# Minibinder design against a bacterial UPF0149 family protein

Target sequence: MPNNRELPGFDQVDAALVRQRLGVDAPELHGLMSGYLAAGGTLNEDGWLAQLHVDADAGGPIEPLLQTLLQVTRFALEDPDLGFELLLPDDEAALAERIDHLFLWCQGFVAGFALVPAAPSLGEDAREALEDISRIAAFRVSDEDQDEQAFMEIAEFVRVAVLLIHGDTRPPRDGSTRLH

Starting binder sequence: FDEDFEIELLERLLRFMVRFLRQRPDVSPEDLQEFVKMVEEFEKRMEEDGDYSGFEEVLNAFEELVRR

The two are predicted to dock like this:
């Protein structure tokens, strides 16, 4: 049985984007959908690429692997065990590539968050977290010393920050508790 | 990354981790206090000695408490 809680592999998502002729990298796409969802947005199963302003000029249905990516991401953001993970190249990739893709992921996140009009008000922590992700998104690999420990720390910060932001934008219903 | 920014992010991350654990009914007050002490010791070493080597231990402890 396939594990529907596991994020699809980076290379598989990248290949699916090429097959669908989409002009977005795998971490950028995952950042976009995560940012849209973290802002409290709802992505339609049939049109979410267009909602994210990913150009789908070729038309046709969204590939099943990309639908799996959205489904896993949606469930991971709601996971009480905080299982959300960033879609990045694995640690066999060069450190510079992993760092660059972390920045791309953050760029996507900020852009996706901004696509949701009238996002709910954020608490102070979530606002700071969003500002931090925006600062990370502006970095360039050519200007940074490459340090794997720092990469791991920053990636973990982004992961937890996204979950905190999502917790603030989730609508309270039937006594659901906002984290504070 | 400059070191001041890295420290800012790590301090916020640690605060967010404590916030998540505090909101979980399955995390006992004793376990939360142990984690907070671990965080405070790590922050002291980071700020006073520039020693980041304990971060993985803090992360592993957090994940163990979250994934009970």
């Amino acid at each position: 049985m396939p594990n529907n809680r596991e994020l699809p592999g980076f290379d598989q998502v990248d290949a699916a984007l090429v097959r669908q002729r989409l002009g977005v990298d795998a971490p950028e796409l995952h950042g976009l959908m995560s940012g849209y969802l973290a802002a409290g947005g709802t992505l339609n199963e049939d049109g979410w690429l267009a909602q994210l302003h990913v150009d789908a000029d070729a038309g046709g249905p969204i590939e099943p692997l990309l639908q799996t990516l959205l489904q896993v991401t949606r469930f991971a953001l709601e996971d009480p065990d905080l299982g959300f993970e960033l879609l990045l190249p694995d640690d066999e990739a060069a450190l510079a590539e992993r760092i660059d893709h972390l920045f791309l992921w953050c760029q996507g996140f900020v852009a996706g968050f901004a696509l949701v009009p009238a996002a709910p008000s954020l608490g102070e922590d979530a606002r700071e977290a969003l500002e931090d992700i925006s600062r990370i998104a502006a970095f360039r690999v050519s200007d940074e010393d490459q340090d794997e420990q720092a990469f791991m720390e920053i990636a973990e910060f982004v992961r937890v920050a996204v979950l905190l932001i999502h917790g603030d934008t989730r609508p309270p219903r039937d006594g659901s508790t906002r984290l504070h | 990354f400059d070191e001041d920014f890295e420290i800012e992010l790590l301090e916020r991350l640690l605060r967010f981790m404590v916030r998540f654990l505090r909101q979980r009914p399955d995390v006992s007050p004793e376990d939360l206090q142990e984690f907070v002490k671990m965080v405070e010791e790590f922050e002291k070493r980071m700020e006073e000695d520039g020693d980041y080597s304990g971060f993985e231990e803090v992360l592993n402890a957090f994940e163990e408490l979250v994934r009970r």

All structures and binding outcomes here were predicted by computation, with no affinity measurements behind them.

## 1. Candidate p.Arg67Ala

The change p.Arg67Ala was predicted to be harmless. It removed a positive charge in binder helix 3 near the target's Arg159, but binder Glu63 lost its salt bridge to that arginine, perhaps cancelling any relief. The starting design remained the baseline.

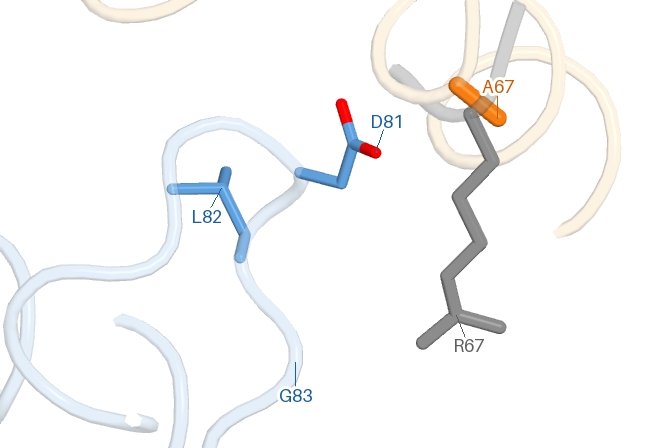
Binder change p.Arg67Ala near target Asp81, Leu82 and Gly83, with the old side chain gray, the new one orange and target residues blue. In every panel, a dashed line is a polar contact in that particular model; only those that persist from model to model count as bonds in the text.

## 2. Candidate p.Gln23Arg

With p.Gln23Arg, the design ranked lower. Gln23 in binder helix 1 had rested against target Leu179, whereas arginine found no lasting partner. That lost packing may have been the cost, and glutamine stayed.

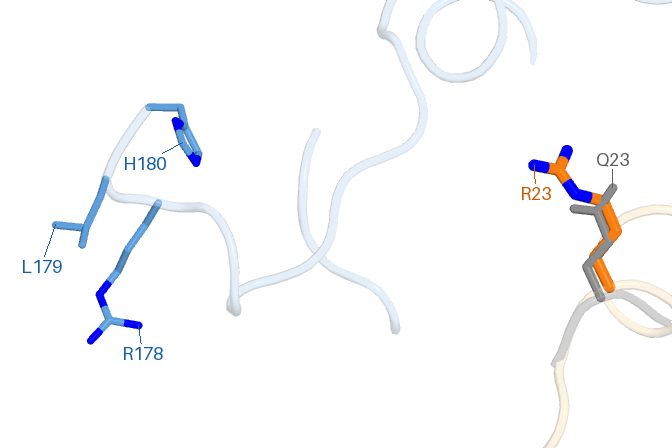
Change p.Gln23Arg beside target Arg178, Leu179 and His180.

## 3. Candidate p.Arg24Lys

The binder loop change p.Arg24Lys was expected to enhance affinity and entered the baseline. Lysine kept the salt bridge to target Asp81 but, in this model, lacked arginine's hydrogen bond to the target's Pro80 backbone. These contacts did not explain the gain.

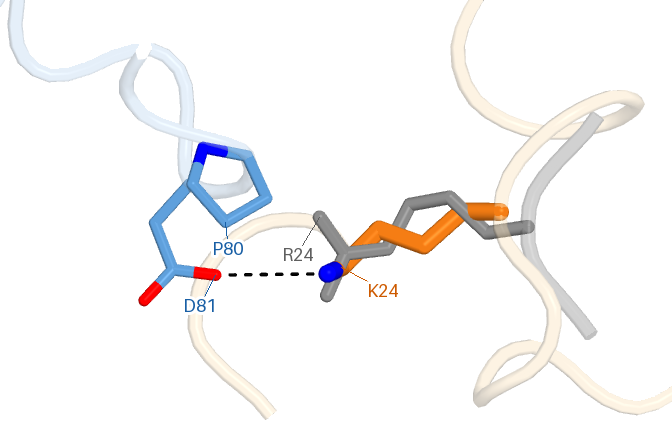
Change p.Arg24Lys beside target Pro80 and Asp81.

## 4. Candidate p.Glu6Arg, p.Phe16Tyr

Together, p.Glu6Arg and p.Phe16Tyr in helix 1 were expected to help, and both were carried forward. Glu6 had faced a like charge in target Glu153; arginine formed salt bridges with that residue and target Asp147, and lay against Ala150. Tyr16 preserved phenylalanine's packing on target Asp125, Ala129, Phe157, Val160 and Leu164, adding hydrogen bonds to Glu128 and the Asp125 backbone. Binder Arg12 also gained a salt bridge to target Glu128. Either change could have supplied the benefit.

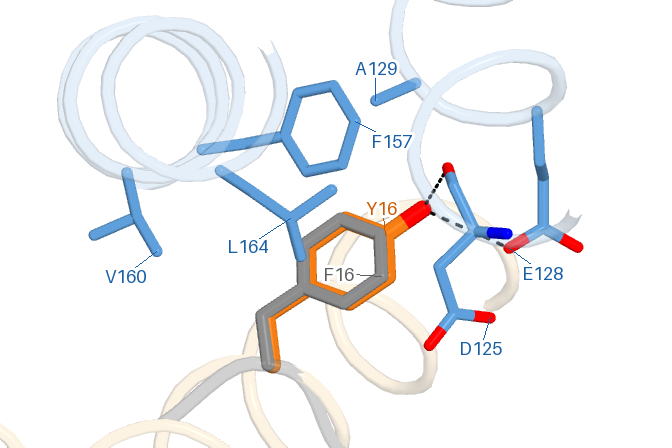
Change p.Phe16Tyr among target Asp125, Glu128, Ala129, Phe157, Val160 and Leu164.

## 5. Candidate p.Phe1Met, p.Gln23Arg

Combining p.Phe1Met and p.Gln23Arg left the ranking about level, so neither was kept. At the binder's N-terminus, methionine held on to target Phe139 and Ile154 but no longer reached Phe103. Arg23 again had no stable partner, although Gln23 had only grazed target Leu179 in this baseline.

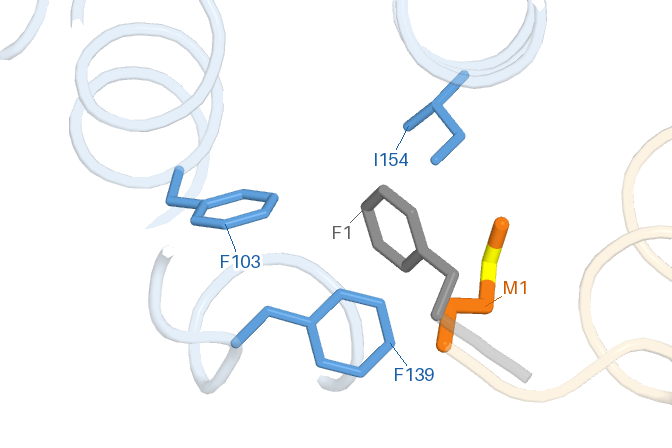
Change p.Phe1Met near target Phe103, Phe139 and Ile154.

## 6. Candidate p.Arg67Ala

On the updated baseline, p.Arg67Ala was again predicted to be harmless, and it was not adopted. Arginine and alanine both merely brushed target Asp81, suggesting that this position contributed little.

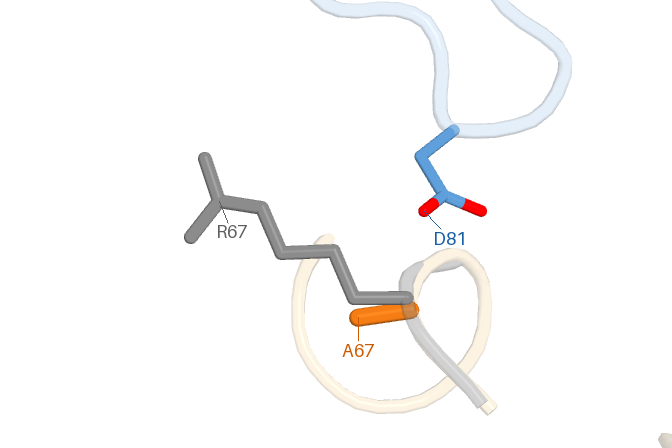
Change p.Arg67Ala near target Asp81.

## 7. Candidate p.Leu10Ile, p.Phe20Ser

The pair p.Leu10Ile and p.Phe20Ser was expected to reduce affinity sharply and was dropped. Ile10 lay against target Glu153 as leucine had. Phe20, further along helix 1, had covered a hydrophobic patch of target Leu82, Val160, Leu163 and Leu164, while the small, polar serine scarcely reached Leu82. Uncovering that patch was the likelier cause.

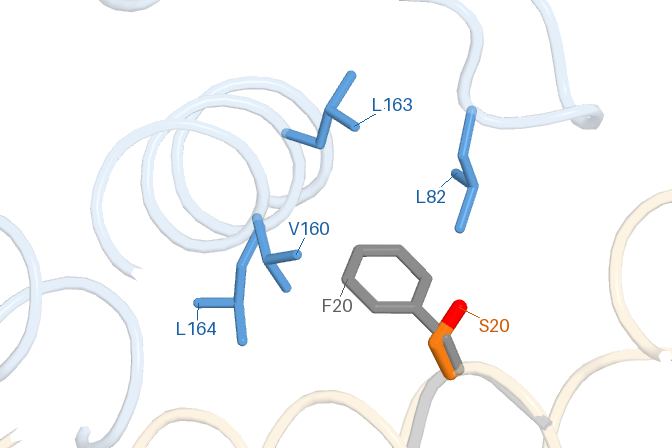
Change p.Phe20Ser facing target Leu82, Val160, Leu163 and Leu164.

## 8. Candidate p.Glu63Arg

The helix 3 charge reversal p.Glu63Arg ranked alongside the baseline, which stood. Glutamate had paired with target Arg159 while sitting near the like-charged Glu156. Arginine instead bridged to target Glu85 and Glu156 but faced Arg159. On this mixed surface, either charge apparently brought both attraction and repulsion.

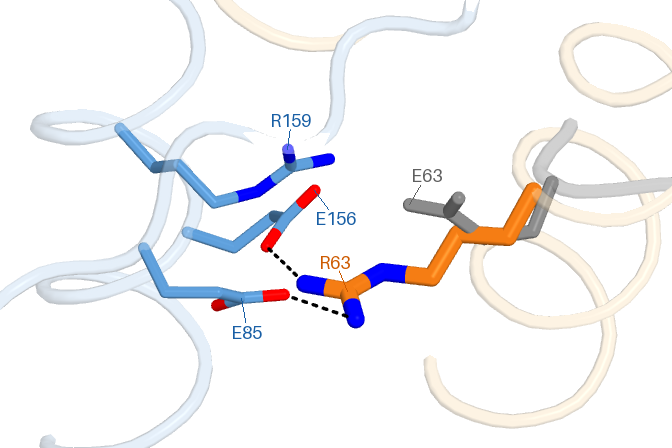
Change p.Glu63Arg among target Glu85, Glu156 and Arg159.

## 9. Candidate p.Phe1Met, p.Leu59Val

Carrying p.Phe1Met and p.Leu59Val, this candidate ranked higher and became the baseline. Met1 again touched target Phe139 and Ile154 without reaching Phe103, and Val59 in helix 3 took over leucine's packing against target Glu156. Binder Leu9 lost contact with target Ile154. Nothing in these contacts accounted for the gain, and neither change was tested alone.

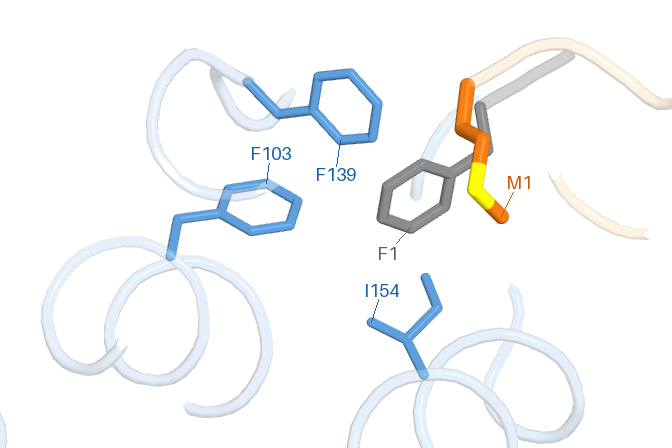
Change p.Phe1Met beside target Phe103, Phe139 and Ile154.

## 10. Candidate p.Leu9Met, p.Phe20Trp

Introducing p.Leu9Met and p.Phe20Trp was expected to hurt, and neither was retained. Met9 in helix 1 stayed against target Asp132 and Phe157 but traded Ile136 for Ile154. Trp20 kept target Leu82 and Leu163 while losing Val160 and Leu164, and binder Lys24 lost its links to target Pro80 and Asp81. The larger ring may have fitted poorly, though Met9 could have shared the blame.

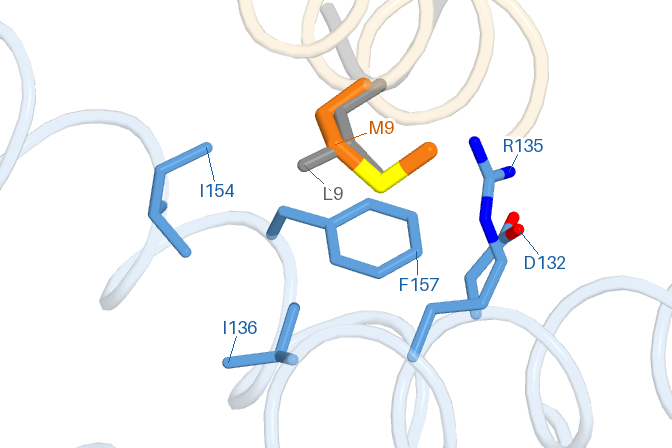
Change p.Leu9Met among target Asp132, Arg135, Ile136, Ile154 and Phe157.

## 11. Candidate p.Arg19Trp

In helix 1, p.Arg19Trp was predicted to be harmless but did not displace the baseline. Tryptophan retained packing on target Leu164 and gave up arginine's salt bridges to Asp125 and Asp168. Those bridges appeared dispensable, perhaps because water competes well for surface charges.

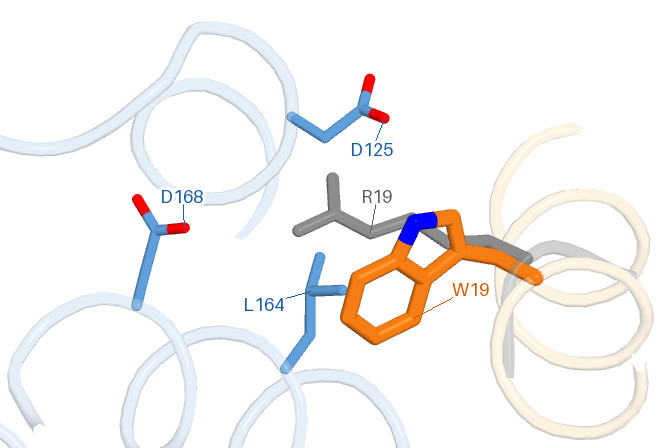
Change p.Arg19Trp near target Asp125, Leu164 and Asp168.

## 12. Candidate p.Val59Ala

The ranking hardly moved with p.Val59Ala, and valine stayed. Alanine made no consistent contact with the target, so valine's packing against target Glu156 seemed to matter little.

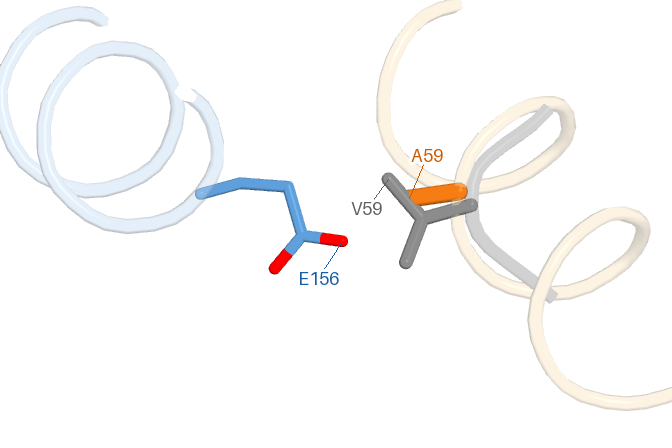
Change p.Val59Ala opposite target Glu156.

## 13. Candidate p.Lys24Gln

The single change p.Lys24Gln was expected to hurt badly and was discarded. In this baseline, lysine had both a salt bridge to target Asp81 and a hydrogen bond to the Pro80 backbone; neutral glutamine only skimmed Pro80. Binder Phe20 also came away from target Leu82, Val160 and Leu164. A positive charge here probably anchored the neighbouring hydrophobic packing.

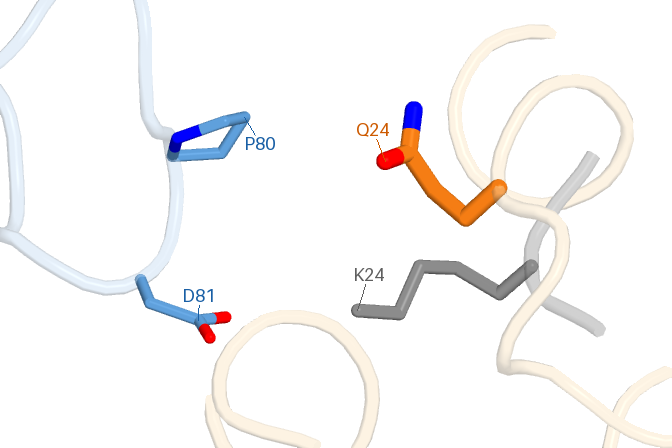
Change p.Lys24Gln beside target Pro80 and Asp81.

## 14. Candidate p.Arg19Ile, p.Val66Ala

With p.Arg19Ile and p.Val66Ala, predicted affinity was essentially unchanged, as was the baseline. Ile19 lacked arginine's salt bridges and only grazed target Asp125 and Leu164. Ala66 in helix 3 lost target Asp81 but still met Leu82. The lost contacts looked peripheral.

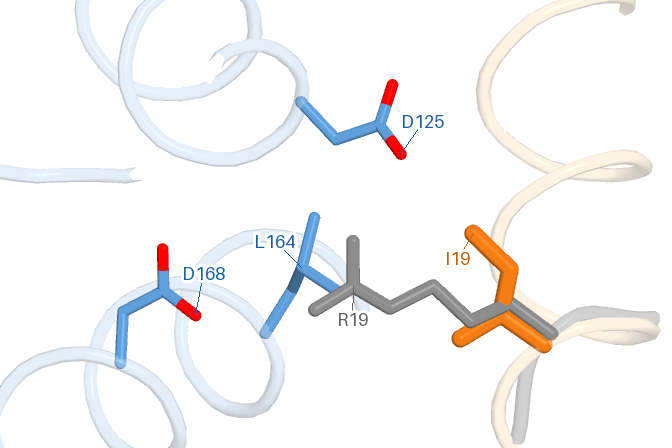
Change p.Arg19Ile near target Asp125, Leu164 and Asp168.

## 15. Candidate p.Leu10Glu, p.Phe20Tyr

The candidate with p.Leu10Glu and p.Phe20Tyr ranked far lower and was set aside. Glu10 replaced leucine's packing on target Glu153 with a like charge beside it. Tyr20 hydrogen-bonded to the target's Pro80 backbone, which binder Lys24 no longer did, and kept only Leu163 of the hydrophobic patch. Repulsion, a misplaced ring or both could have been responsible.

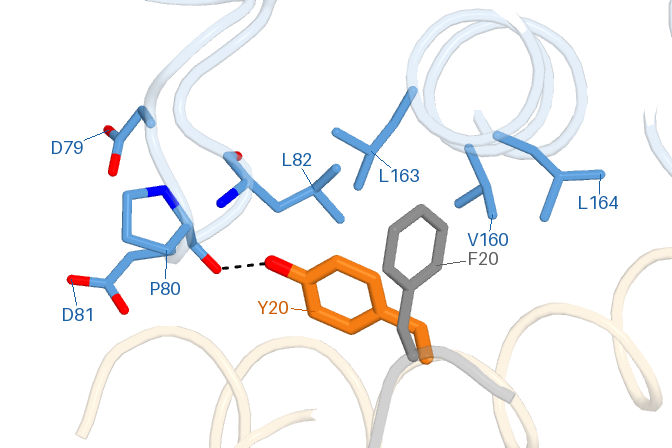
Change p.Phe20Tyr among target Pro80, Asp81, Leu82, Val160, Leu163 and Leu164.

## 16. Candidate p.Leu13Ala, p.Arg19Ala

Making p.Leu13Ala and p.Arg19Ala together was expected to reduce affinity greatly, so the baseline held. Leu13, midway along helix 1, had packed against target Glu156, Phe157 and Val160; alanine reached only Phe157. Ala19 lost arginine's salt bridges and packing, and binder Phe20 slipped off target Leu82 and Val160. Since position 19 had tolerated other replacements, shortening Leu13 was the more probable cause.

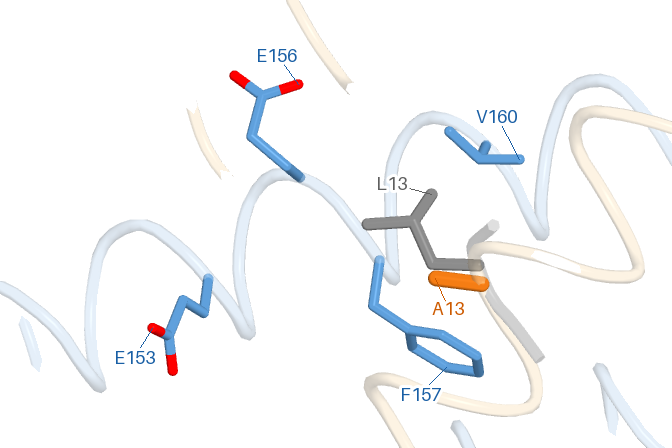
Change p.Leu13Ala facing target Glu153, Glu156, Phe157 and Val160.

## 17. Candidate p.Arg19Ile, p.Val36Ala

The changes p.Arg19Ile and p.Val36Ala were predicted to be harmless together, and neither was kept. Ile19 again gave up the salt bridges to target Asp125 and Asp168. Position 36, in binder helix 2, had no persistent target contact as either valine or alanine.

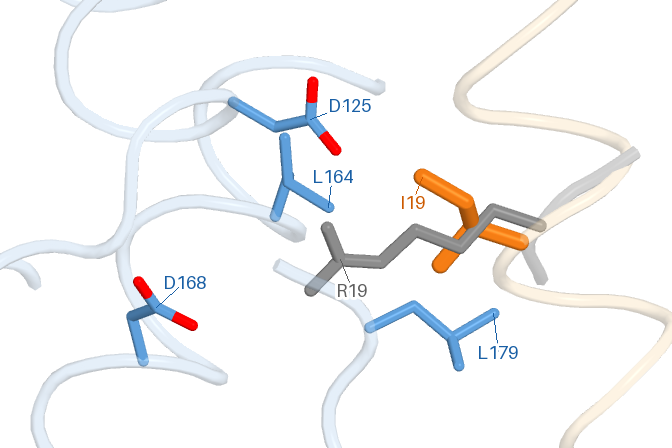
Change p.Arg19Ile near target Asp125, Leu164, Asp168 and Leu179.

## 18. Candidate p.Arg6Trp, p.Tyr16Val

Pairing p.Arg6Trp with p.Tyr16Val ranked far below the baseline, and both were dropped. Trp6 exchanged salt bridges with target Asp147 and Glu153 for packing on Ala150, Phe151 and Ile154. Val16 kept only target Leu164, losing the ring's broad packing and the hydrogen bond to the Asp125 backbone. Binder Arg15 also lost its bridge to target Asp125. Either change might have driven the decline.

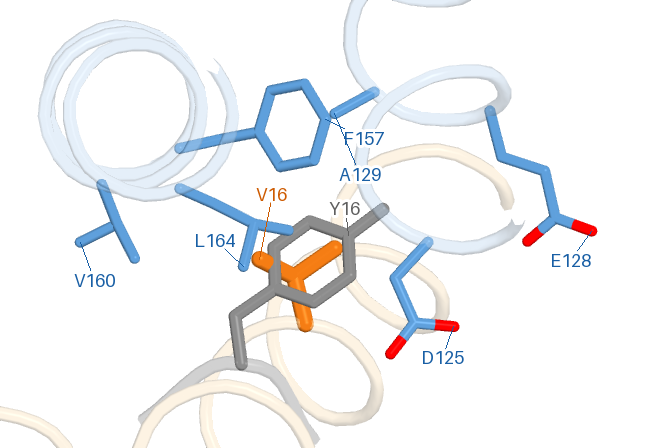
Change p.Tyr16Val among target Asp125, Glu128, Ala129, Phe157, Val160 and Leu164.

## The best design and what the target favored

Candidate 9 was the best overall, carrying p.Phe1Met, p.Glu6Arg, p.Phe16Tyr, p.Arg24Lys and p.Leu59Val. It ranked far above the starting design, and its interface was predicted with confidence.

Final binder sequence: MDEDFRIELLERLLRYMVRFLRQKPDVSPEDLQEFVKMVEEFEKRMEEDGDYSGFEEVVNAFEELVRR

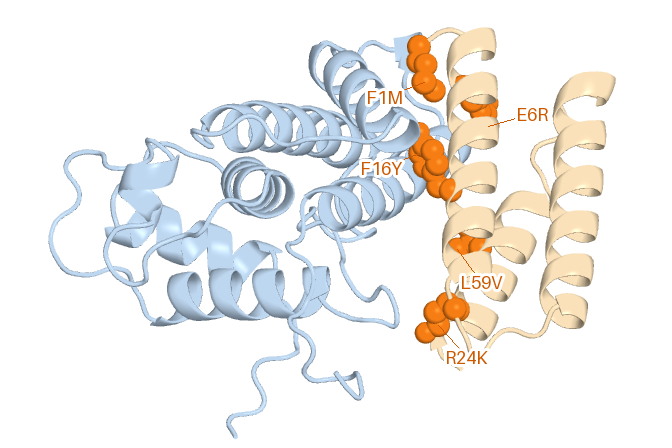
The final complex, with the target pale blue, the binder pale orange and side chains that differ from the start as orange spheres.

The predictions favored an interface carried by binder helix 1 and the following loop. Leu9, Leu13, Tyr16 and Phe20 supplied hydrophobic bulk along target Ile136, Phe157, Val160, Leu163, Leu164 and Leu82. Candidates that shrank position 13, 16 or 20 fared much worse, and those with tryptophan or tyrosine at 20 also fell, though each carried a second change.

Positive charges suited the acidic surroundings. The clearest case was position 24 against target Asp81, where lysine outranked arginine and glutamine did far worse. Binder Arg6 paired with target Asp147 and Glu153, while Arg12 and Arg15 met Asp125, Glu128 and Asp132, although their individual worth was untested. Binder positions 19, 36, 59, 63, 66 and 67 tolerated the replacements tried.

Overall, the predictions favored keeping the nonpolar face of helix 1 filled, retaining phenylalanine at 20 and lysine at 24, and avoiding acidic side chains opposite target Glu153.